Student: What is the target, and where does the binder sit?

Tutor: It is 2-amino-4-hydroxy-6-hydroxymethyldihydropteridine pyrophosphokinase, a folate biosynthesis enzyme, from Oceanospirillaceae. The binder is a nanobody that lies across several strands and reaches the helices and loops near the C-terminus. Every structure and effect here is predicted, with no binding measurements involved.

Student: The target sequence is: MMNYYLIGLGSNIQPERNITMARKEIAQHVDILNHSPVLINPPCGHTFQFTFHNQILLIHSLQTATDLKAVFEAIEVRLGREAKCPERRFKDRPIDIDILTQANTAKDALSTALKETYNQTIMQDWKIATAY

The starting nanobody is: QVQLVESGGGLVQPGGSLRLSCAASGSDSIFQIMGWYRQAPGEQRESVASMSDKGRASYADSVKGRFTISRDNAKNTVALQMNSLKPEDTAVYYCHAFLLLRGGNAEYWGQGTQVTVSS

Modelled complex:
Amino acid sequence: MMNYYLIGLGSNIQPERNITMARKEIAQHVDILNHSPVLINPPCGHTFQFTFHNQILLIHSLQTATDLKAVFEAIEVRLGREAKCPERRFKDRPIDIDILTQANTAKDALSTALKETYNQTIMQDWKIATAY
Amino acid sequence: QVQLVESGGGLVQPGGSLRLSCAASGSDSIFQIMGWYRQAPGEQRESVASMSDKGRASYADSVKGRFTISRDNAKNTVALQMNSLKPEDTAVYYCHAFLLLRGGNAEYWGQGTQVTVSS
């Protein structure tokens, strides 16, 4: 059973509030063991006008990744994720909650390469030391 | 320095019971996760059971209903009551603990205790 996960949070609508509320909601379903500093990404290009905040959580849960994804999607809906539509690619996001890695130990979850540049930046700054 | 010490392993007949215990020394902090892993010869180490400092327990499907994990947070101990033991439960059992320290995350492992289920 893989019990350790890295979870990515992202928000560009009231991001301090929505990331804090997301952590509170998530903690009702899993054990949050640690959380990264929040990375603040200023708007760039012509896609978004608002600052994104991103954070990574280290969590522990007995639930499968499939069950956790359903829990996280329900939290996104409760916190106001807009319905999917063809034009929504330019719409702001109250909260996104993504499973980034899963592993049998915290060390393995923390050492798995991440895909998105902003998550890679967080991991470089976060530099979690794991004892033997 | 933190040390985890297991006890309670041994030889038991199929259908029998054992109780594993693990005591942590060298830390005054309550561990966020304590639990048990096992490894049989030629197999990957697998999680068996774990419990958070808030009492949330988890179990591998292969042991649900037969094994019970418990903790004493004041003593930094974790125990695994193993009932209805089967030959496939034969393995080295390792105590595991996770602790968030000021300088980062820390994981600790015991040296392991052998459990053998055999006629």

Tutor: Numbering runs sequentially along each chain, without an antibody scheme. Substitutions are always in the binder.

Student: The first round makes F98P and Y108L in CDR3. F98 packs against target L33, L58 and A106, while Y108 grazes target A131 and Y132. Is this a predicted improvement?

Tutor: No, a large regression, with no reliable pose. Proline removes an aromatic ring from a hydrophobic patch and constrains the backbone, though Y108L may contribute too.

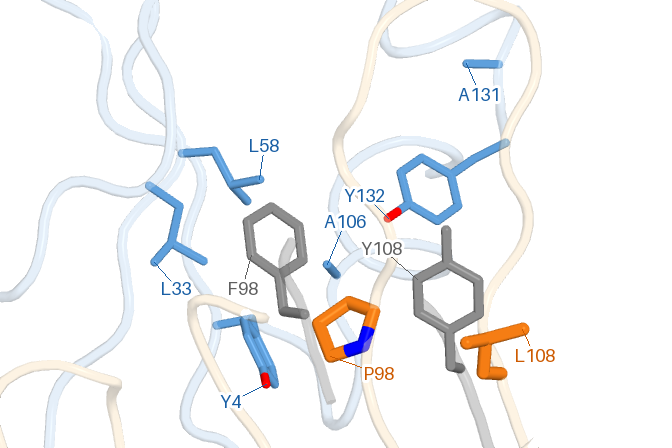
F98P and Y108L near target L33, L58, A106 and Y132, with old side chains gray, new ones orange and target residues blue. In every panel, a dashed line is a polar contact in that particular model; only those that persist from model to model count as bonds in the text.

Student: Next come S58Y in CDR2, F98A and E107Y. S58 touches target L62, F98 covers that patch, and E107 in CDR3 hydrogen-bonds to the backbone of target A106 and K107. Do they compromise predicted binding?

Tutor: Yes, severely, and the binder's placement becomes uncertain. Lost packing and lost hydrogen bonds are both plausible causes.

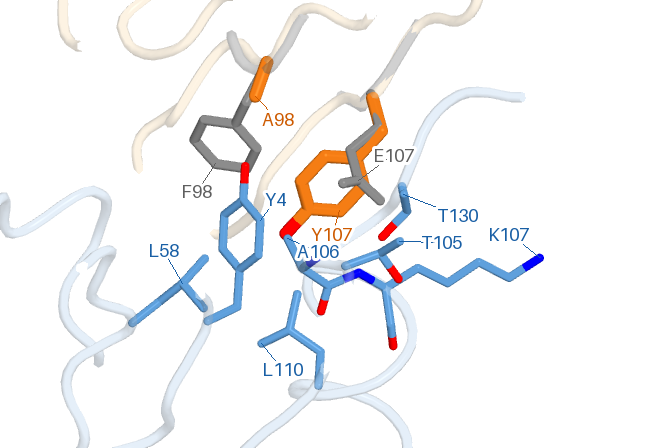
E107Y and F98A, overlaid on the earlier pose, near target L58, A106 and K107.

Student: S52 in CDR2 brushes target D31, and binder A106 in CDR3 brushes target A129 and A131. True or false: S52L with A106I is predicted to bind less tightly than the best design so far.

Tutor: True, much less tightly, and no convincing complex emerges. Such light contacts explain little, though larger side chains may lack room.

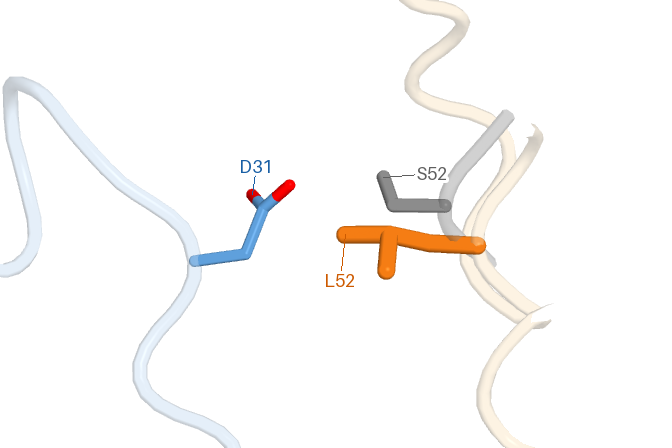
S52L beside target D31.

Student: I33 in CDR1 packs on target L33 and H60, and S52 lies near target D31. Tell me if I33M with S52R compromises predicted binding.

Tutor: Yes, badly, leaving no dependable pose. Arginine near aspartate looks attractive, but its bulk or the altered packing at binder position 33 may outweigh any attraction.

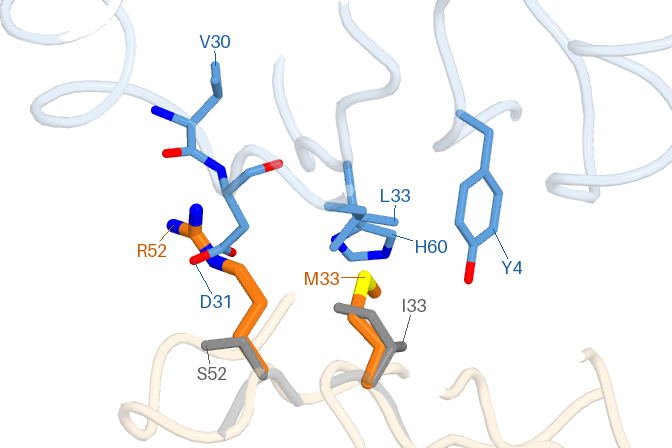
S52R and I33M, overlaid on the earlier pose, near target D31, L33 and H60.

Student: In CDR3, G103 has no steady contact and G104 just reaches target A129. Do G103M and G104H improve predicted binding?

Tutor: No, it falls sharply, and the pose is unresolved. The contacts don't explain this; replacing both glycines may disturb the loop's shape.

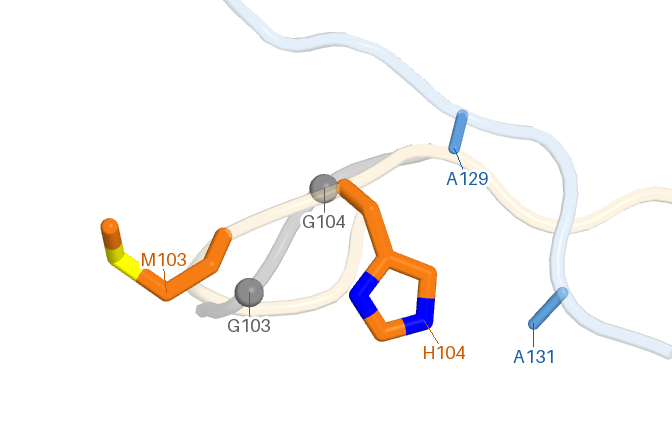
G104H and G103M near target A129 and A131.

Student: Does F98M alone, replacing the ring against target L33, L58 and A106, compromise predicted binding?

Tutor: Yes, greatly, with no trustworthy pose. Methionine is hydrophobic too, so the patch probably needs phenylalanine's flat, rigid shape.

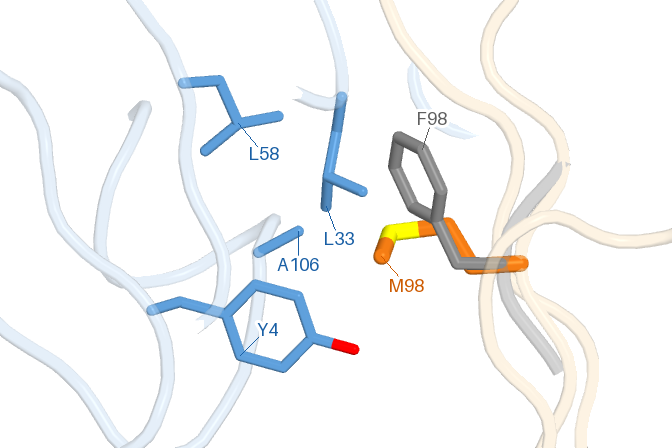
F98M, overlaid on the earlier pose, among target Y4, L33, L58 and A106.

Student: Now R56Y, S58Q and N105Q. R56 in CDR2 forms a salt bridge with target D31, S58 touches target L62, and N105 in CDR3 hydrogen-bonds to target N34 and A129. True or false: predicted binding weakens.

Tutor: True, by a wide margin, and the binder finds no settled position. Tyrosine cannot keep the salt bridge, but the three effects can't be separated.

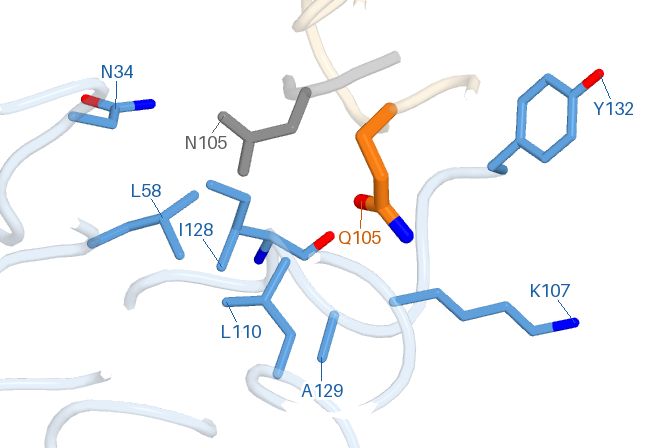
N105Q near target N34, I128 and A129.

Student: Q32 in CDR1 packs on target L33 and hydrogen-bonds to its backbone. Tell me if Q32W compromises predicted binding.

Tutor: Yes, heavily, and no credible pose remains. A bulky indole probably cannot reproduce the slim amide's bond to that strand.

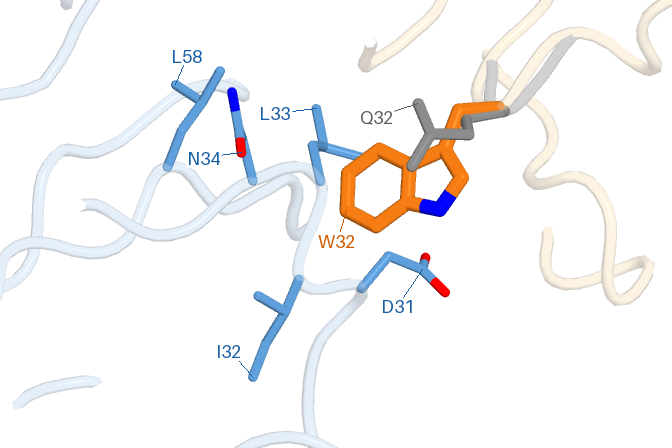
Q32W, overlaid on the earlier pose, near target I32, L33 and N34.

Student: L100 in CDR3 rests against target N34. Does L100V represent a predicted improvement?

Tutor: Yes, a large one, and it becomes the best design so far. Valine still touches target N34. Binder R56 gains a hydrogen bond to the target V30 backbone, while binder S47 loses one to target N3. These small shifts don't explain so large a gain.

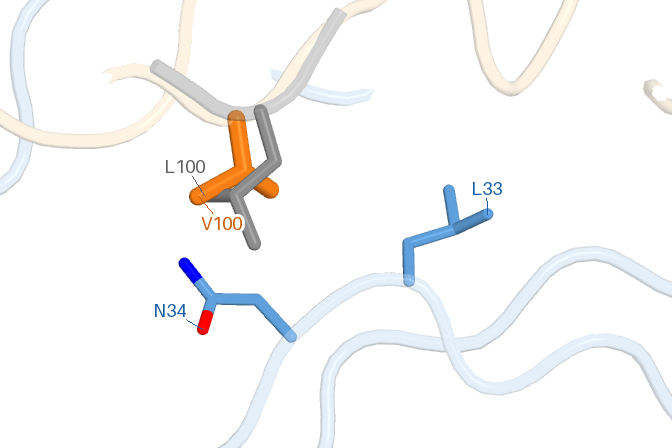
L100V beside target L33 and N34.

Student: On that background, Q32W is paired with A106W. Q32 bonds to target L33, and binder A106 grazes target A129 and A131. Does this compromise predicted binding?

Tutor: Yes, drastically, without a reliable pose. Q32W did that alone earlier, so we learn little about A106W.

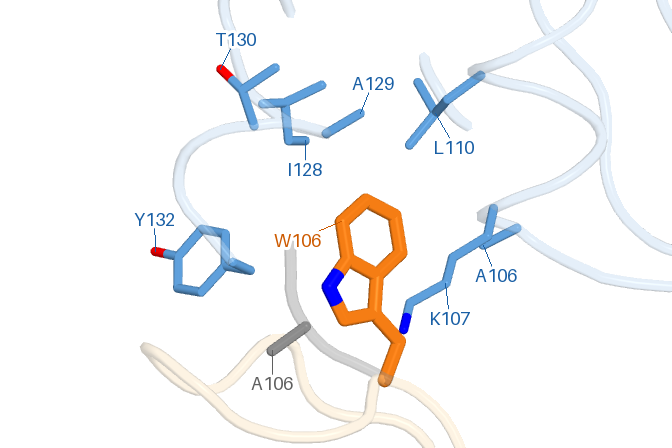
A106W near target K107, A129, T130 and Y132.

Student: N105 now hydrogen-bonds to target N34 and touches target L110. True or false: N105Y is predicted to bind less tightly than the best design so far.

Tutor: True, far less tightly. Tyrosine packs on target A106, K107, L110 and I128 through T130, with backbone bonds to target A129 and A131. However, the bond to target N34 goes, binder Q32 lets go of target L33, and binder R56 loses its bond to target V30. Fitting the ring in this background may cost contacts elsewhere.

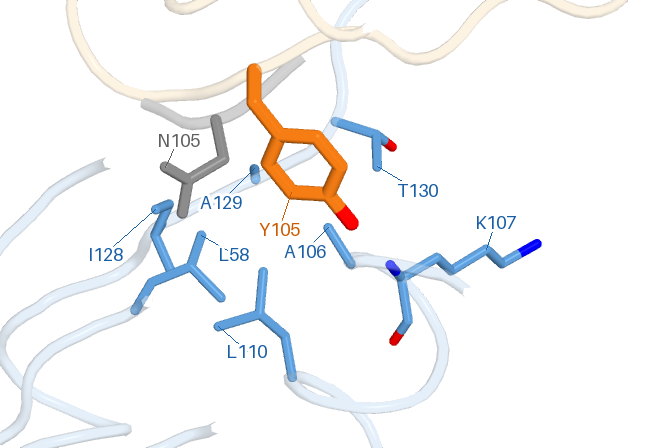
N105Y among target K107, L110, I128 and A129.

Student: S50 in CDR2 hydrogen-bonds to target H60. Tell me if S50M compromises predicted binding.

Tutor: Yes, it does. Methionine only packs on the histidine, and binder R56 loses its bond to target V30. Bonds gained with target N3 and Y4 apparently don't compensate, suggesting that a small polar residue fits better.

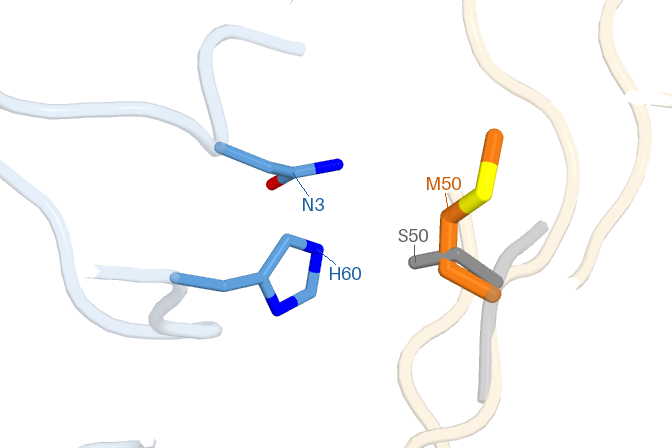
S50M near target N3 and H60.

Student: E107 hydrogen-bonds to the backbone of target A106 and K107. Is E107I a predicted improvement?

Tutor: No, a steep regression, with the pose in doubt. Glutamate likely satisfies exposed backbone NH groups at the start of that helix, which isoleucine cannot do.

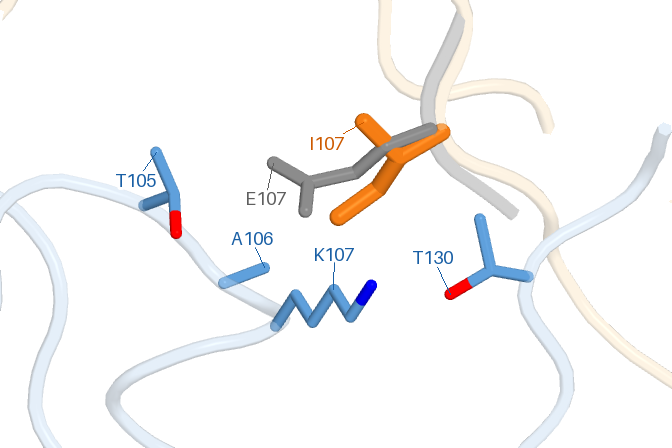
E107I, overlaid on the earlier pose, near target T105, A106 and K107.

Student: G103 and G104 now skim target K127 and A129. Do G103L and G104Q compromise predicted binding?

Tutor: Yes, they weaken it. Both new side chains pack on target T130, and glutamine hydrogen-bonds to its backbone. Added contacts don't explain a loss, but the loop may be strained without its glycines.

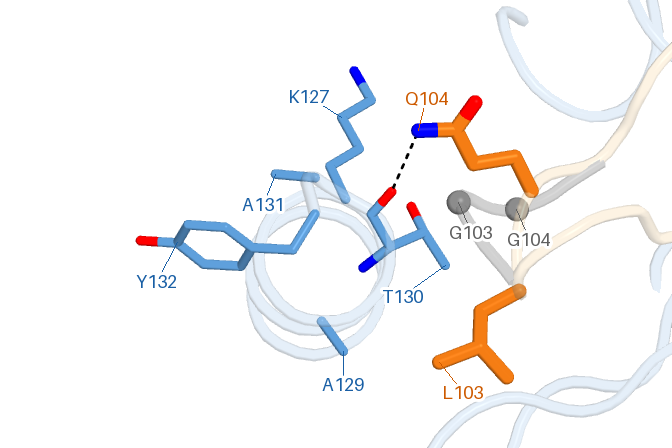
G104Q and G103L near target K127, A129 and T130.

Student: Next is A57T with G104Q. A57 in CDR2 grazes target L62, and G104 skims target K127 and A129. True or false: predicted binding is weaker than for the best design so far.

Tutor: False; it is tighter, and both substitutions carry forward. T57 still hardly reaches target L62, while Q104 bonds to the target T130 backbone. That bond may help, and the previous loss may stem from G103L, but neither round isolates a substitution.

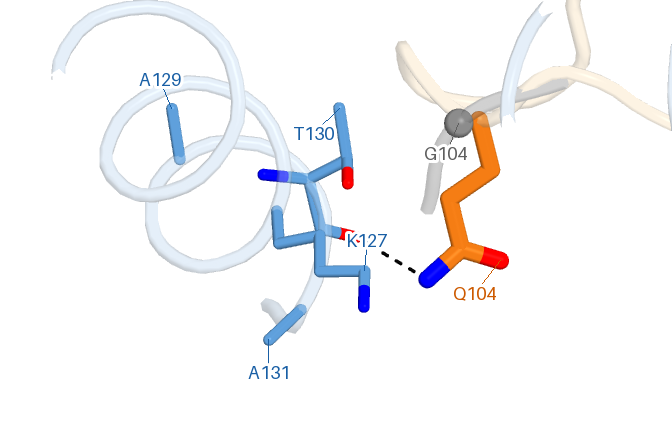
G104Q near target A129, T130 and A131.

Student: Q32 bonds to target L33, I33 packs on target L33 and H60, and Q104 bonds to target T130. Tell me if Q32H, I33L and Q104G together compromise predicted binding.

Tutor: Yes, seriously, and no clear pose survives. Earlier designs dock with G104, so suspicion falls mainly on the CDR1 pair.

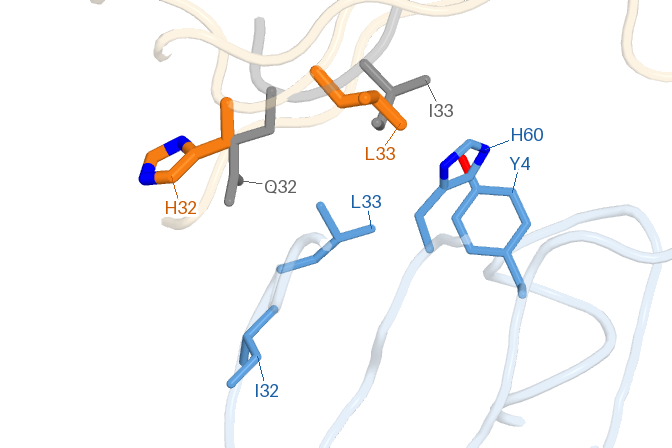
I33L and Q32H, overlaid near target L33 and H60.

Student: Now S58E, V100W and N105Y. S58 contacts target N3 and L62, V100 touches target N34, and N105 contacts target N34 and L110. Is this a predicted improvement?

Tutor: Yes, an improvement, and all three are kept. W100 spreads over target N34, L58, L110, W126 and I128, while Y105 repeats its earlier contacts. E58 hydrogen-bonds to target S61 and the L62 backbone, despite lying near the like-charged target D31. The pose shifts, moving binder framework residue Y37 from target N104 and T105 to N3. This time binder Q32 keeps its hold, so the shifted pose may accommodate the tyrosine, though no single substitution can take the credit.

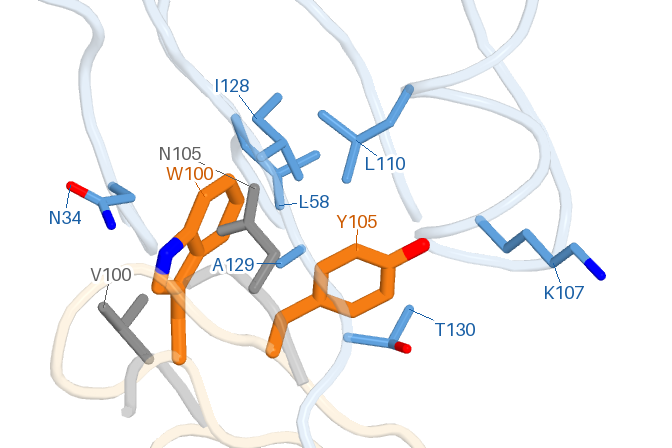
N105Y and V100W among target N34, L58, L110 and I128.

Student: Which design is best overall?

Tutor: That last one, with a confidently modelled interface and far better predicted binding than the start. It carries A57T, S58E, L100W, G104Q and N105Y: QVQLVESGGGLVQPGGSLRLSCAASGSDSIFQIMGWYRQAPGEQRESVASMSDKGRTEYADSVKGRFTISRDNAKNTVALQMNSLKPEDTAVYYCHAFLWLRGQYAEYWGQGTQVTVSS

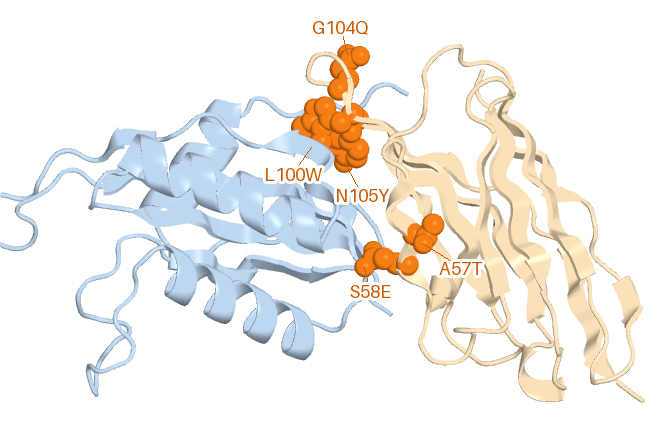
The final complex, with the target pale blue, the binder pale orange and side chains that differ from the start as orange spheres.

Student: So what does this target want from a binder?

Tutor: The predictions favor phenylalanine at binder position 98 against target L33, L58 and A106, glutamine at 32 bonding to the target L33 backbone, and glutamate at 107 meeting the helix backbone at target A106 and K107. Each single replacement tried at those positions is very costly.

With less certainty, they favor keeping binder I33 and the R56 salt bridge to target D31. They also favor W100 and Y105 around target L110 and I128, in combination with E58, and Q104 beside target T130, introduced with T57.

They disfavor methionine at binder position 50, Y105 without its partners, and replacing both CDR3 glycines at once. Variants with larger residues at binder positions 52 or 106 also fare poorly, though always alongside other changes.